# Interface mutations in an antibody Fv designed against YahA

The binder, an antibody Fv, covers a surface of YahA made up of β-strands, their adjoining loops and a helix rich in acidic residues.

YahA sequence: MSKEIAVEILNQLGGNKFITMTGAKNFVWLENGGLIFKLPSNFACNGINLVKIELDPSDTYNVEFFKSRGTSLKSIASYTMIYCDQLQDIFTETTGLYTYL

Starting Fv: VH: QVQLVQSGAEVKKPGASVKVSCKASGYTFRVNNVHWVRQAPGQGLEWMGRIIYRKGVAKYAPRLQDRVTMTRDTSTSTVYMELSSLRSEDTAVYYCAREIIMPGNRIEYWGQGTTVTVSS VL: DVVMTQSPLSLPVTLGQPASISCKSSQSLLNRNGKIYVNWFQQRPGQSPRRLIYELSKRASGVPDRFSGSGSGTDFTLKISRVEAEDVGVYYCMQENQGLATFGQGTRLEIK

Folding the sequences together gives this model.
């Protein structure tokens, strides 16, 4: 169930095409519903290399973008009440990385 | 400075349809939602639905879902609300509200309102 | 269907005094993540509505700090610490859940 939610989030981001376009890796699913993954160094704007997406029971997402370096974790951008149809747009607007050709 | 300009007042007969437009001028962030809210004379606010601007996907209040359609034209920065099978109780001021989604912030702009009068 | 019920419907207040508006929901609005998506709107005479409070207690940009929101599960409150002449108007609570929203019936604030 928790893993199924993470798979659905990845599909909403674009699935295999998302991975190919962005270099997203090291996917981790959250027990309460969500997905965490890393981005390659110097790919995204503002040093973003870690993304966390949490499903709210209201059928919306909380999305947070981080810069992770060693033991340091800095929040770069945070969004609440994001609809599933907006996940790709929020990701691209924040990271500068397109999710499809 | 963002401004939302709605189309002009309309007088309609029962059974007709009305299509109200809401055009944004000025700079707008690409990720936004547009809500439609109406207010009958002397009454409170009623939420009608919202459209996700970039994707064109809408969700409607259950009481209105059989009669309301929301669309957008990204080339003109305009959203539309169409209400069919009009009744006298649909007489109201119709507002659009554009919610700009930014990191750590949400900025909301309202149109001036469009008066729709339904009378025989 | 979530019903939002406001009280009072009419609120005469002396200028400079506090005001308090209550809103009750027909079901709990507390999400599993601990968030409550309750909003407050102000409509001044002859104007379009504007959002004052979102996510229960967060003030929208440009809203004075004399406005505050609070509440739990089904009971929500908007407070104005010191009413000013510009605060005259109608106040609405609104809930958001699963992509749907509903307004309360409104509270008319007047200076007596």
């Amino acid at each position: 169930m928790s893993k199924e939610i993470a798979v659905e989030i990845l599909n909403q981001l674009g699935g295999n095409k998302f991975i190919t376009m962005t270099g997203a890796k090291n996917f981790v699913w959250l027990e309460n519903g969500g997905l965490i993954f890393k981005l390659p160094s110097n790919f995204a704007c503002n040093g973003i290399n870690l993304v966390k997406i949490e499903l709210d029971p209201s059928d919306t997402y909380n999305v947070e973008f981080f810069k992770s370096r060693g033991t340091s974790l800095k929040s770069i951008a945070s969004y609440t009440m994001i609809y599933c149809d907006q996940l790709q747009d929020i990701f691209t607007e924040t990271t500068g990385l397109y999710t499809y050709l | 400075q963002v401004q939302l300009v709605q189309s002009g007042a309309e007088v309609k007969k029962p059974g007709a349809s009305v299509k109200v437009s809401c055009k944004a001028s000025g700079y707008t962030f690409r990720v936004n939602n547009v809500h439609w809210v109406r207010q009958a004379p002397g009454q409170g606010l009623e939420w009608m639905g919202r459209i996700i601007y970039r994707k064109g996907v809408a969700k409607y209040a259950p009481r209105l879902q059989d009669r309301v359609t929301m669309t957008r034209d990204t080339s003109t920065s305009t959203v539309y609300m169409e209400l069919s099978s009009l009744r006298s109780e649909d007489t109201a001021v119709y507002y659009c509200a554009r919610e700009i989604i930014m990191p750590g912030n949400r900025i909301e702009y309202w149109g001036q309102g469009t008066t729709v009068t339904v009378s025989s | 269907d979530v019903v939002m019920t406001q009280s009072p419907l009419s609120l005469p207040v002396t200028l400079g005094q506090p005001a308090s508006i209550s809103c009750k929901s027909s079901q709990s609005l507390l999400n599993r993540n601990g968030k409550i998506y309750v909003n407050w709107f102000q409509q001044r005479p002859g104007q379009s509505p504007r959002r004052l409070i979102y996510e229960l207690s967060k003030r929208a940009s440009g809203v004075p700090d004399r406005f505050s929101g609070s509440g739990s599960g089904t009971d929500f409150t908007l407070k104005i610490s010191r009413v000013e002449a510009e605060d005259v108007g109608v106040y609405y609570c609104m809930q958001e859940n699963q992509g749907l929203a509903t307004f309360g019936q409104g509270t008319r604030l007047e200076i007596k």

Numbering is sequential along each chain and follows no antibody scheme. Binder residues are marked heavy or light. Structures and outcomes alike are computed predictions, with nothing measured in the laboratory. Each design is made from, and compared with, the best design so far, initially the starting Fv.

1. With light R32Q, predicted binding improves greatly. Arginine and glutamine at this CDR-L1 position both rest against target P57. The new contacts arise elsewhere: light N31 hydrogen-bonds to target D56, and heavy R54 and K55 form salt bridges with target E93 and D89, respectively. A shorter, neutral side chain may let the Fv settle more favorably. The mutation is carried forward.

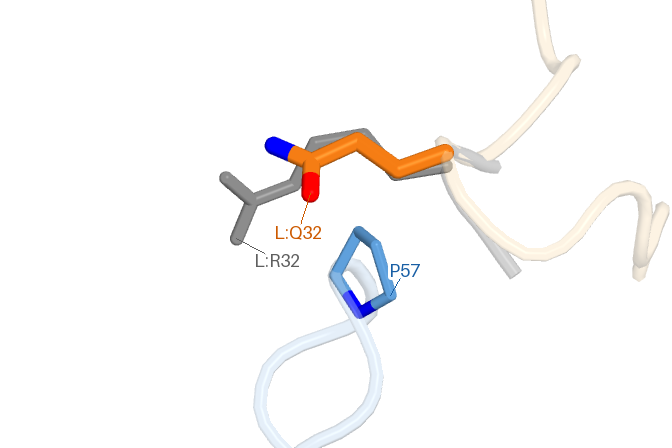
Light R32Q, with the old side chain in gray, the new one in orange and target P57 in blue. Throughout, dashed lines are the polar contacts of just the one model drawn; only those that persist from model to model count as bonds in the text.

2. Variant light Q32K has lower predicted affinity than the best design so far. Lysine still meets target P57, but light N31 loses its hydrogen bond to target D56, light Y37 its contact with target S58, and heavy R54 its salt bridge to target E93. Both lysine and arginine trail glutamine, suggesting that a long, positive side chain is unsuitable here. Glutamine stays.

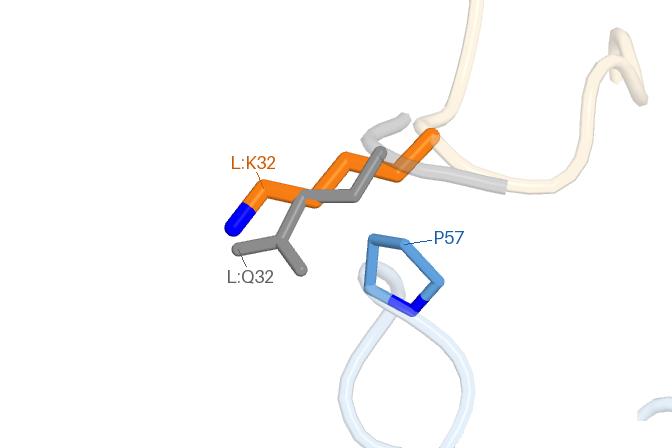
Light Q32K beside target P57.

3. For the heavy G104F variant, predicted affinity rises. Glycine in this CDR-H3 position offers only a backbone hydrogen bond to target S78. Phenylalanine keeps that bond and lies against target I76, A77 and S78, probably covering strand surface that glycine leaves exposed. The mutation is kept.

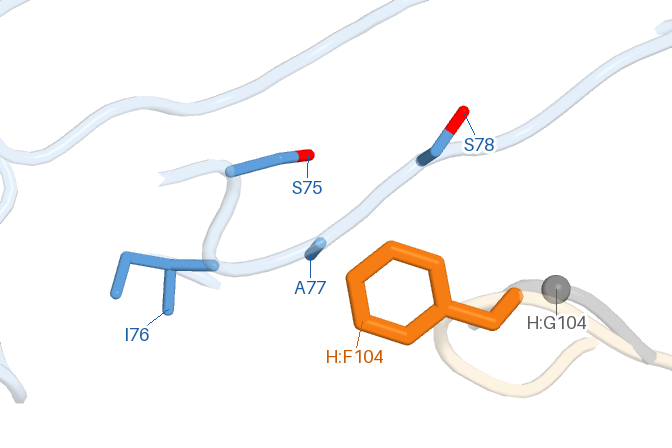
Heavy G104F with target S75, I76, A77 and S78.

4. With heavy P103M, predicted binding deteriorates sharply. The CDR-H3 proline contacts target A77 and Y79, whereas methionine loses Y79. The backbone hydrogen bond to target S78 also shifts from heavy F104 to heavy M103. The rigid proline ring plausibly both fits the tyrosine and holds the loop in register with the strand. Proline is retained.

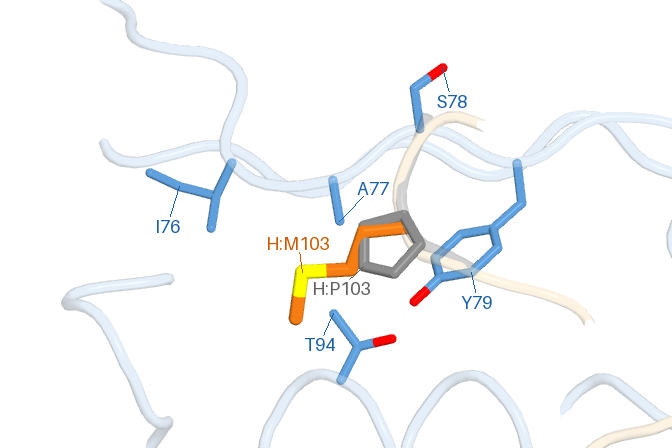
Heavy P103M with target I76, A77, S78, Y79 and T94.

5. Variant light E55Y has much lower predicted affinity. Both side chains at this CDR-L2 position touch and hydrogen-bond to target T80, so the local contacts do not explain the drop. Farther away, heavy R30 and V31 lose contacts with target E93, and heavy I52 with target D85. The bulky ring may shift the Fv on the helix. Glutamate stays.

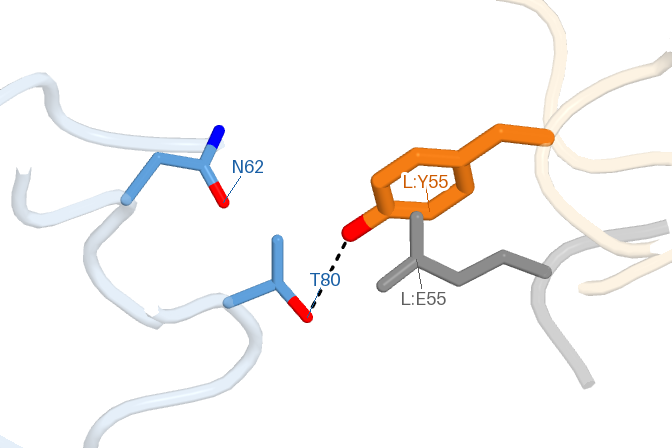
Light E55Y with target N62 and T80.

6. For the light K35H + light Q98K variant, predicted affinity rises. Light position 35, in CDR-L1, only grazes the target as either residue. In CDR-L3, light K98 keeps the backbone hydrogen bond to target S58 and trades packing against target S58 and D59 for a hydrogen bond to the backbone of target P57. Heavy R54 loses its salt bridge to target E93. Lysine may suit this acidic loop, but neither mutation is tested alone. Both are carried forward.

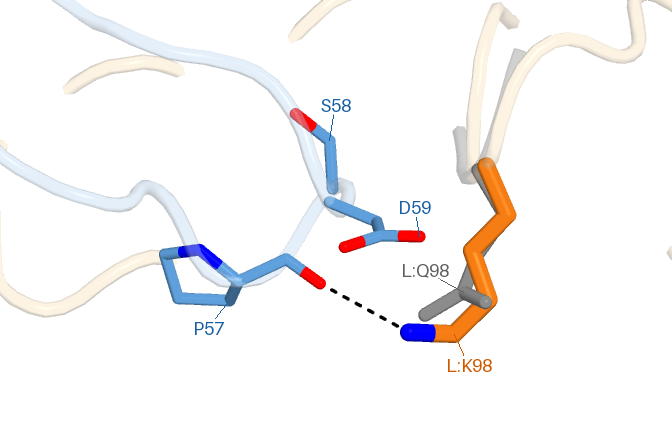
Light Q98K with target P57, S58 and D59.

7. With heavy R50K + light N31K, predicted binding deteriorates. Heavy position 50, in CDR-H2, still contacts target Y83. Light K31, in CDR-L1, stays against target P57 but lacks the asparagine's hydrogen bond to target D56. Light Y37 switches its hydrogen bond from target N62 to D56, and light K98 loses its bond to target P57. This rearrangement may be the cost, though the mutations cannot be separated. Neither is kept.

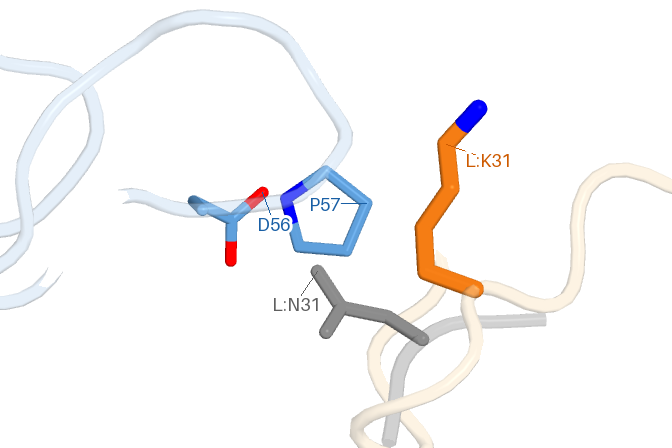
Light N31K with target D56 and P57.

8. Variant light N31D has predicted affinity similar to that of the best design so far. Aspartate keeps the contact with target P57 but replaces the hydrogen bond to target D56 with a close approach of negative charges. Heavy R54 regains its salt bridge to target E93. Either this compensates or the hydrogen bond matters little. Asparagine stays.

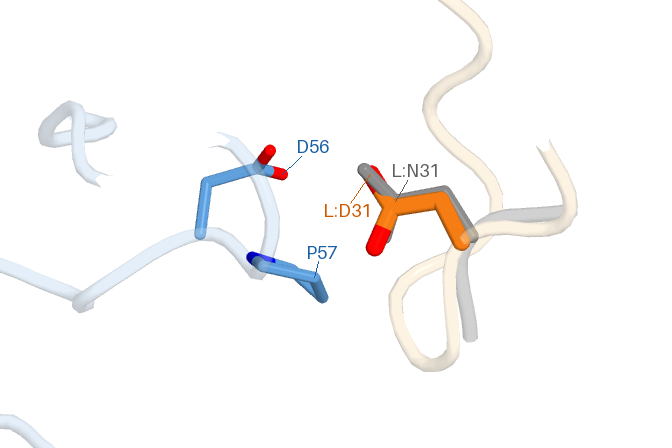
Light N31D with target D56 and P57.

9. For the heavy F104T variant, predicted affinity falls. Threonine preserves the backbone hydrogen bond to target S78 but gives up the ring's packing along target S75 to S78, while heavy R54 gains a salt bridge to target D89. Threonine and glycine both trail phenylalanine, which points to side-chain coverage of the strand as its advantage. Phenylalanine is retained.

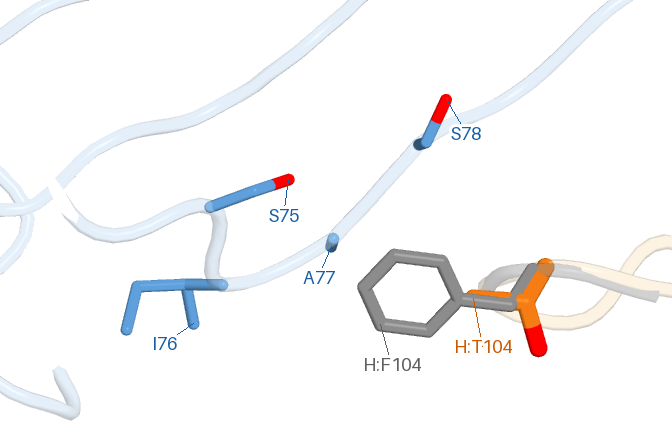
Heavy F104T with target S75, I76, A77 and S78.

10. With heavy N32S, predicted binding is essentially unchanged. Either small polar residue at this CDR-H1 position only brushes target Q86, so the site appears peripheral. Light H35 gains contacts with target D56 and T80, and heavy V57 loses its contact with target D85, without evident net effect. The mutation is not kept.

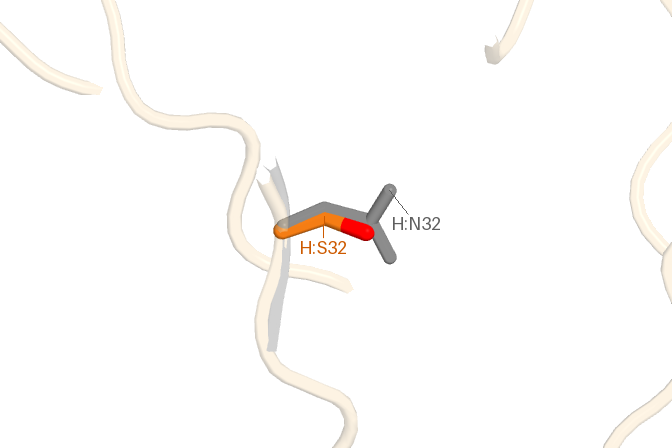
Close-up of heavy N32S.

11. Variant heavy R30H has similar predicted affinity. Histidine in this CDR-H1 position still lies against target E93 but lacks the arginine's salt bridge. Heavy R54 pairs with that glutamate instead, so the two arginines may be able to stand in for one another. Heavy R30 stays.

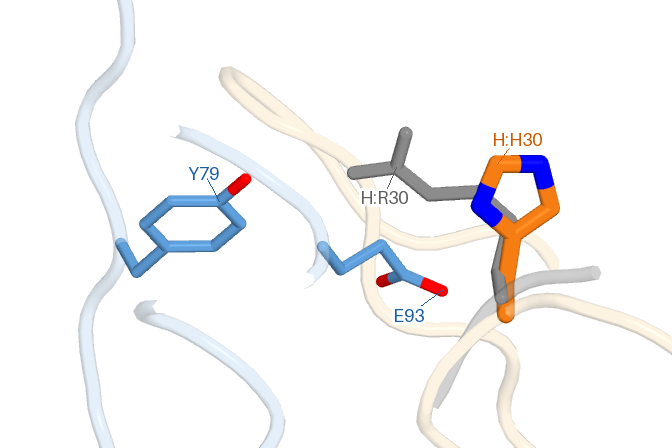
Heavy R30H with target Y79 and E93.

12. For the heavy R30K + heavy I101T variant, predicted affinity falls steeply. Lysine scarcely reaches target E93, losing the salt bridge, and threonine in CDR-H3 keeps the isoleucine's contact with target Y79 but not with I82. Heavy V31, K55 and V57 also lose contacts with the helix, although heavy N33 and R54 gain contacts with target Y83 and D89. Lost charge pairing, lost nonpolar packing or both could be responsible. Neither mutation is kept.

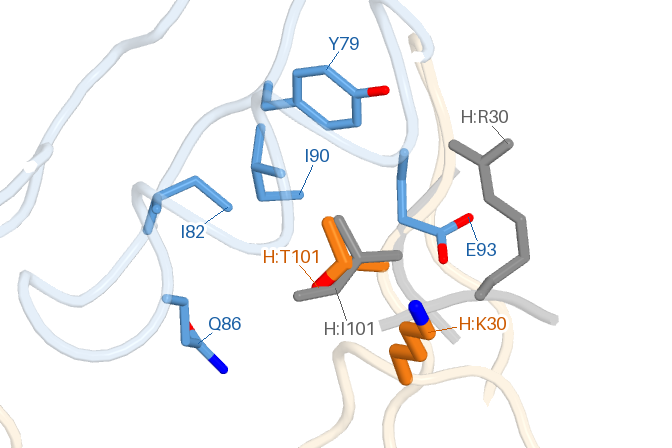
Heavy R30K + heavy I101T with target Y79, I82, Q86, I90 and E93.

13. With light G99L, predicted binding remains about the same. Glycine in CDR-L3 makes only glancing contact with target S58 and Y83, whereas leucine sits against Y83. Heavy N33 also meets that tyrosine, and heavy R54 pairs with target E93. There seems to be room for a larger side chain, but the added contacts bring no clear benefit. Glycine stays.

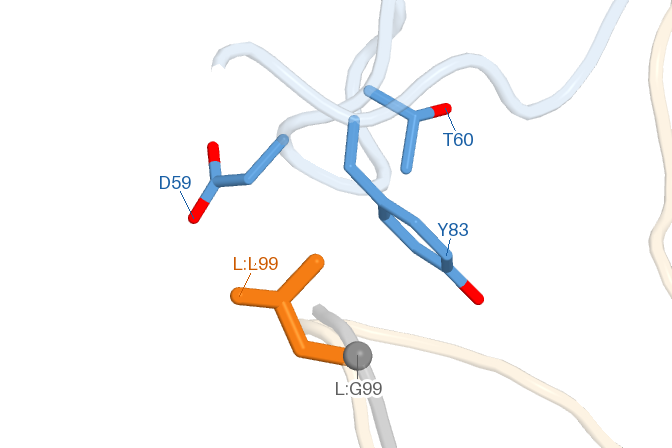
Light G99L with target D59, T60 and Y83.

14. Variant light N31Y + light E96V has lower predicted affinity. Tyrosine lies against target P57 and S58 without the hydrogen bond to target D56, and light K98 loses its bond to the backbone of target P57. Valine in CDR-L3 contacts target M81, as glutamate does. As in design 7, a large residue at light position 31 may disturb its neighbors, but the second mutation could also be the cause. Neither is kept.

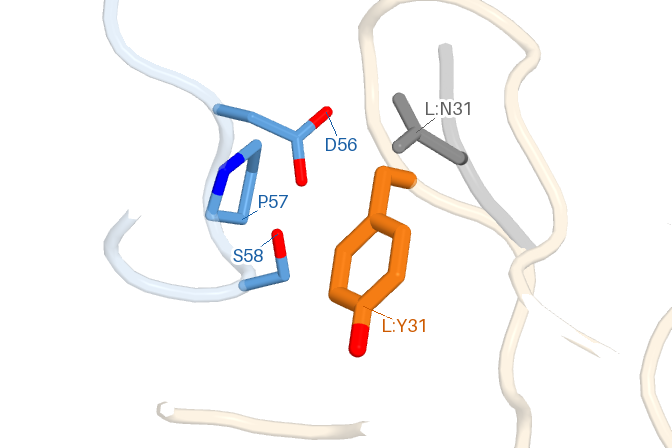
Light N31Y with target D56, P57 and S58.

15. For the heavy I101T variant, predicted affinity falls steeply. Threonine again touches target Y79 but not I82. Heavy K55 and V57 lose their contacts with target D89 and D85, respectively the salt bridge and the packing, and light Y37 loses its hydrogen bond to target N62. This mutation alone thus suffices for a loss like that of design 12, probably because a smaller, polar side chain fills the hydrophobic patch poorly. Isoleucine is retained.

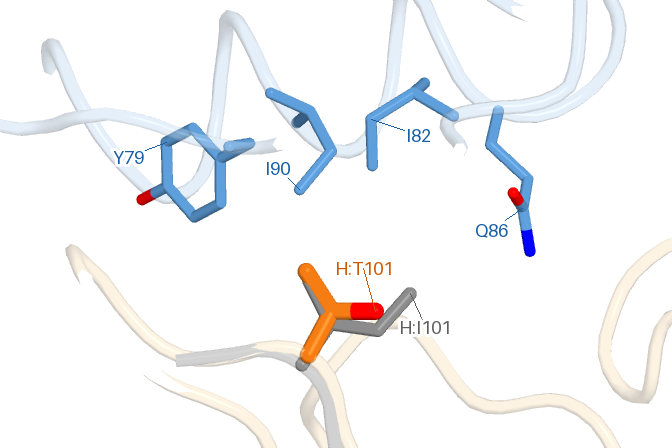
Heavy I101T with target Y79, I82, Q86 and I90.

16. With heavy R50L, predicted binding is essentially unchanged. Leucine largely gives up the arginine's contact with target Y83, while heavy K59 comes to rest against that ring and heavy R54 pairs with target E93. The arginine appears dispensable, perhaps because a neighbor can cover the tyrosine. The mutation is not kept.

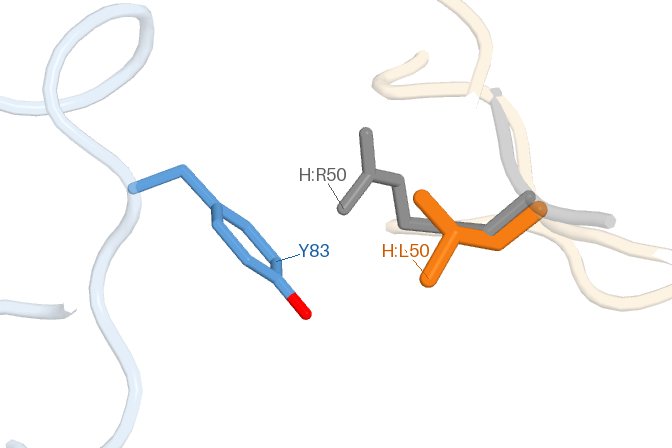
Heavy R50L beside target Y83.

The best design overall is design 6, which carries heavy G104F + light R32Q + light K35H + light Q98K. Its predicted binding is far better than that of the starting Fv, and its interface is modelled with confidence.

Final Fv: VH: QVQLVQSGAEVKKPGASVKVSCKASGYTFRVNNVHWVRQAPGQGLEWMGRIIYRKGVAKYAPRLQDRVTMTRDTSTSTVYMELSSLRSEDTAVYYCAREIIMPFNRIEYWGQGTTVTVSS VL: DVVMTQSPLSLPVTLGQPASISCKSSQSLLNQNGHIYVNWFQQRPGQSPRRLIYELSKRASGVPDRFSGSGSGTDFTLKISRVEAEDVGVYYCMQENKGLATFGQGTRLEIK

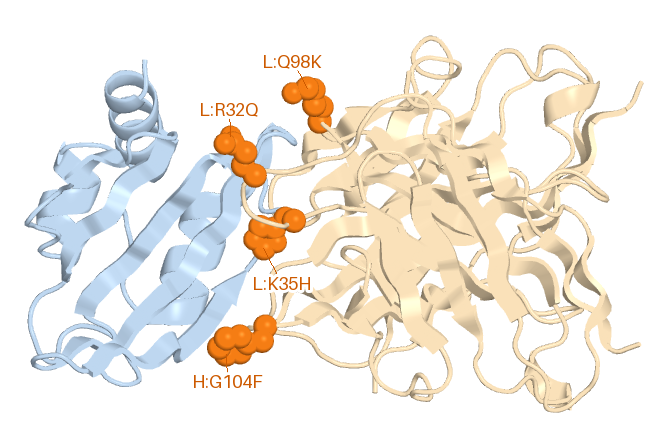
The final complex, with YahA in pale blue, the Fv in pale orange and the side chains that differ from the start as orange spheres.

Against this surface, the predictions favor a hydrophobic CDR-H3: isoleucine at heavy 101 on target Y79 and I82, proline at heavy 103 on target A77 and Y79, and a large ring at heavy 104 along the strand. Heavy F104 and R106 also hydrogen-bond to the target backbone. Near target D56 and P57, the predictions favor neutral glutamine at light 32 and, less certainly, a compact polar residue at light 31. Light H35 and K98 are supported only as a pair. Basic residues at heavy 30, 54 and 55 face the acidic helix, though their individual salt bridges come and go without tracking the outcome.

Heavy R30H, N32S and R50L and light N31D and G99L are each tolerated without predicted gain. The changes the predictions disfavor are threonine at heavy 101, methionine in place of heavy P103, a small residue at heavy 104, a positive side chain at light 32, and tyrosine in place of light E55.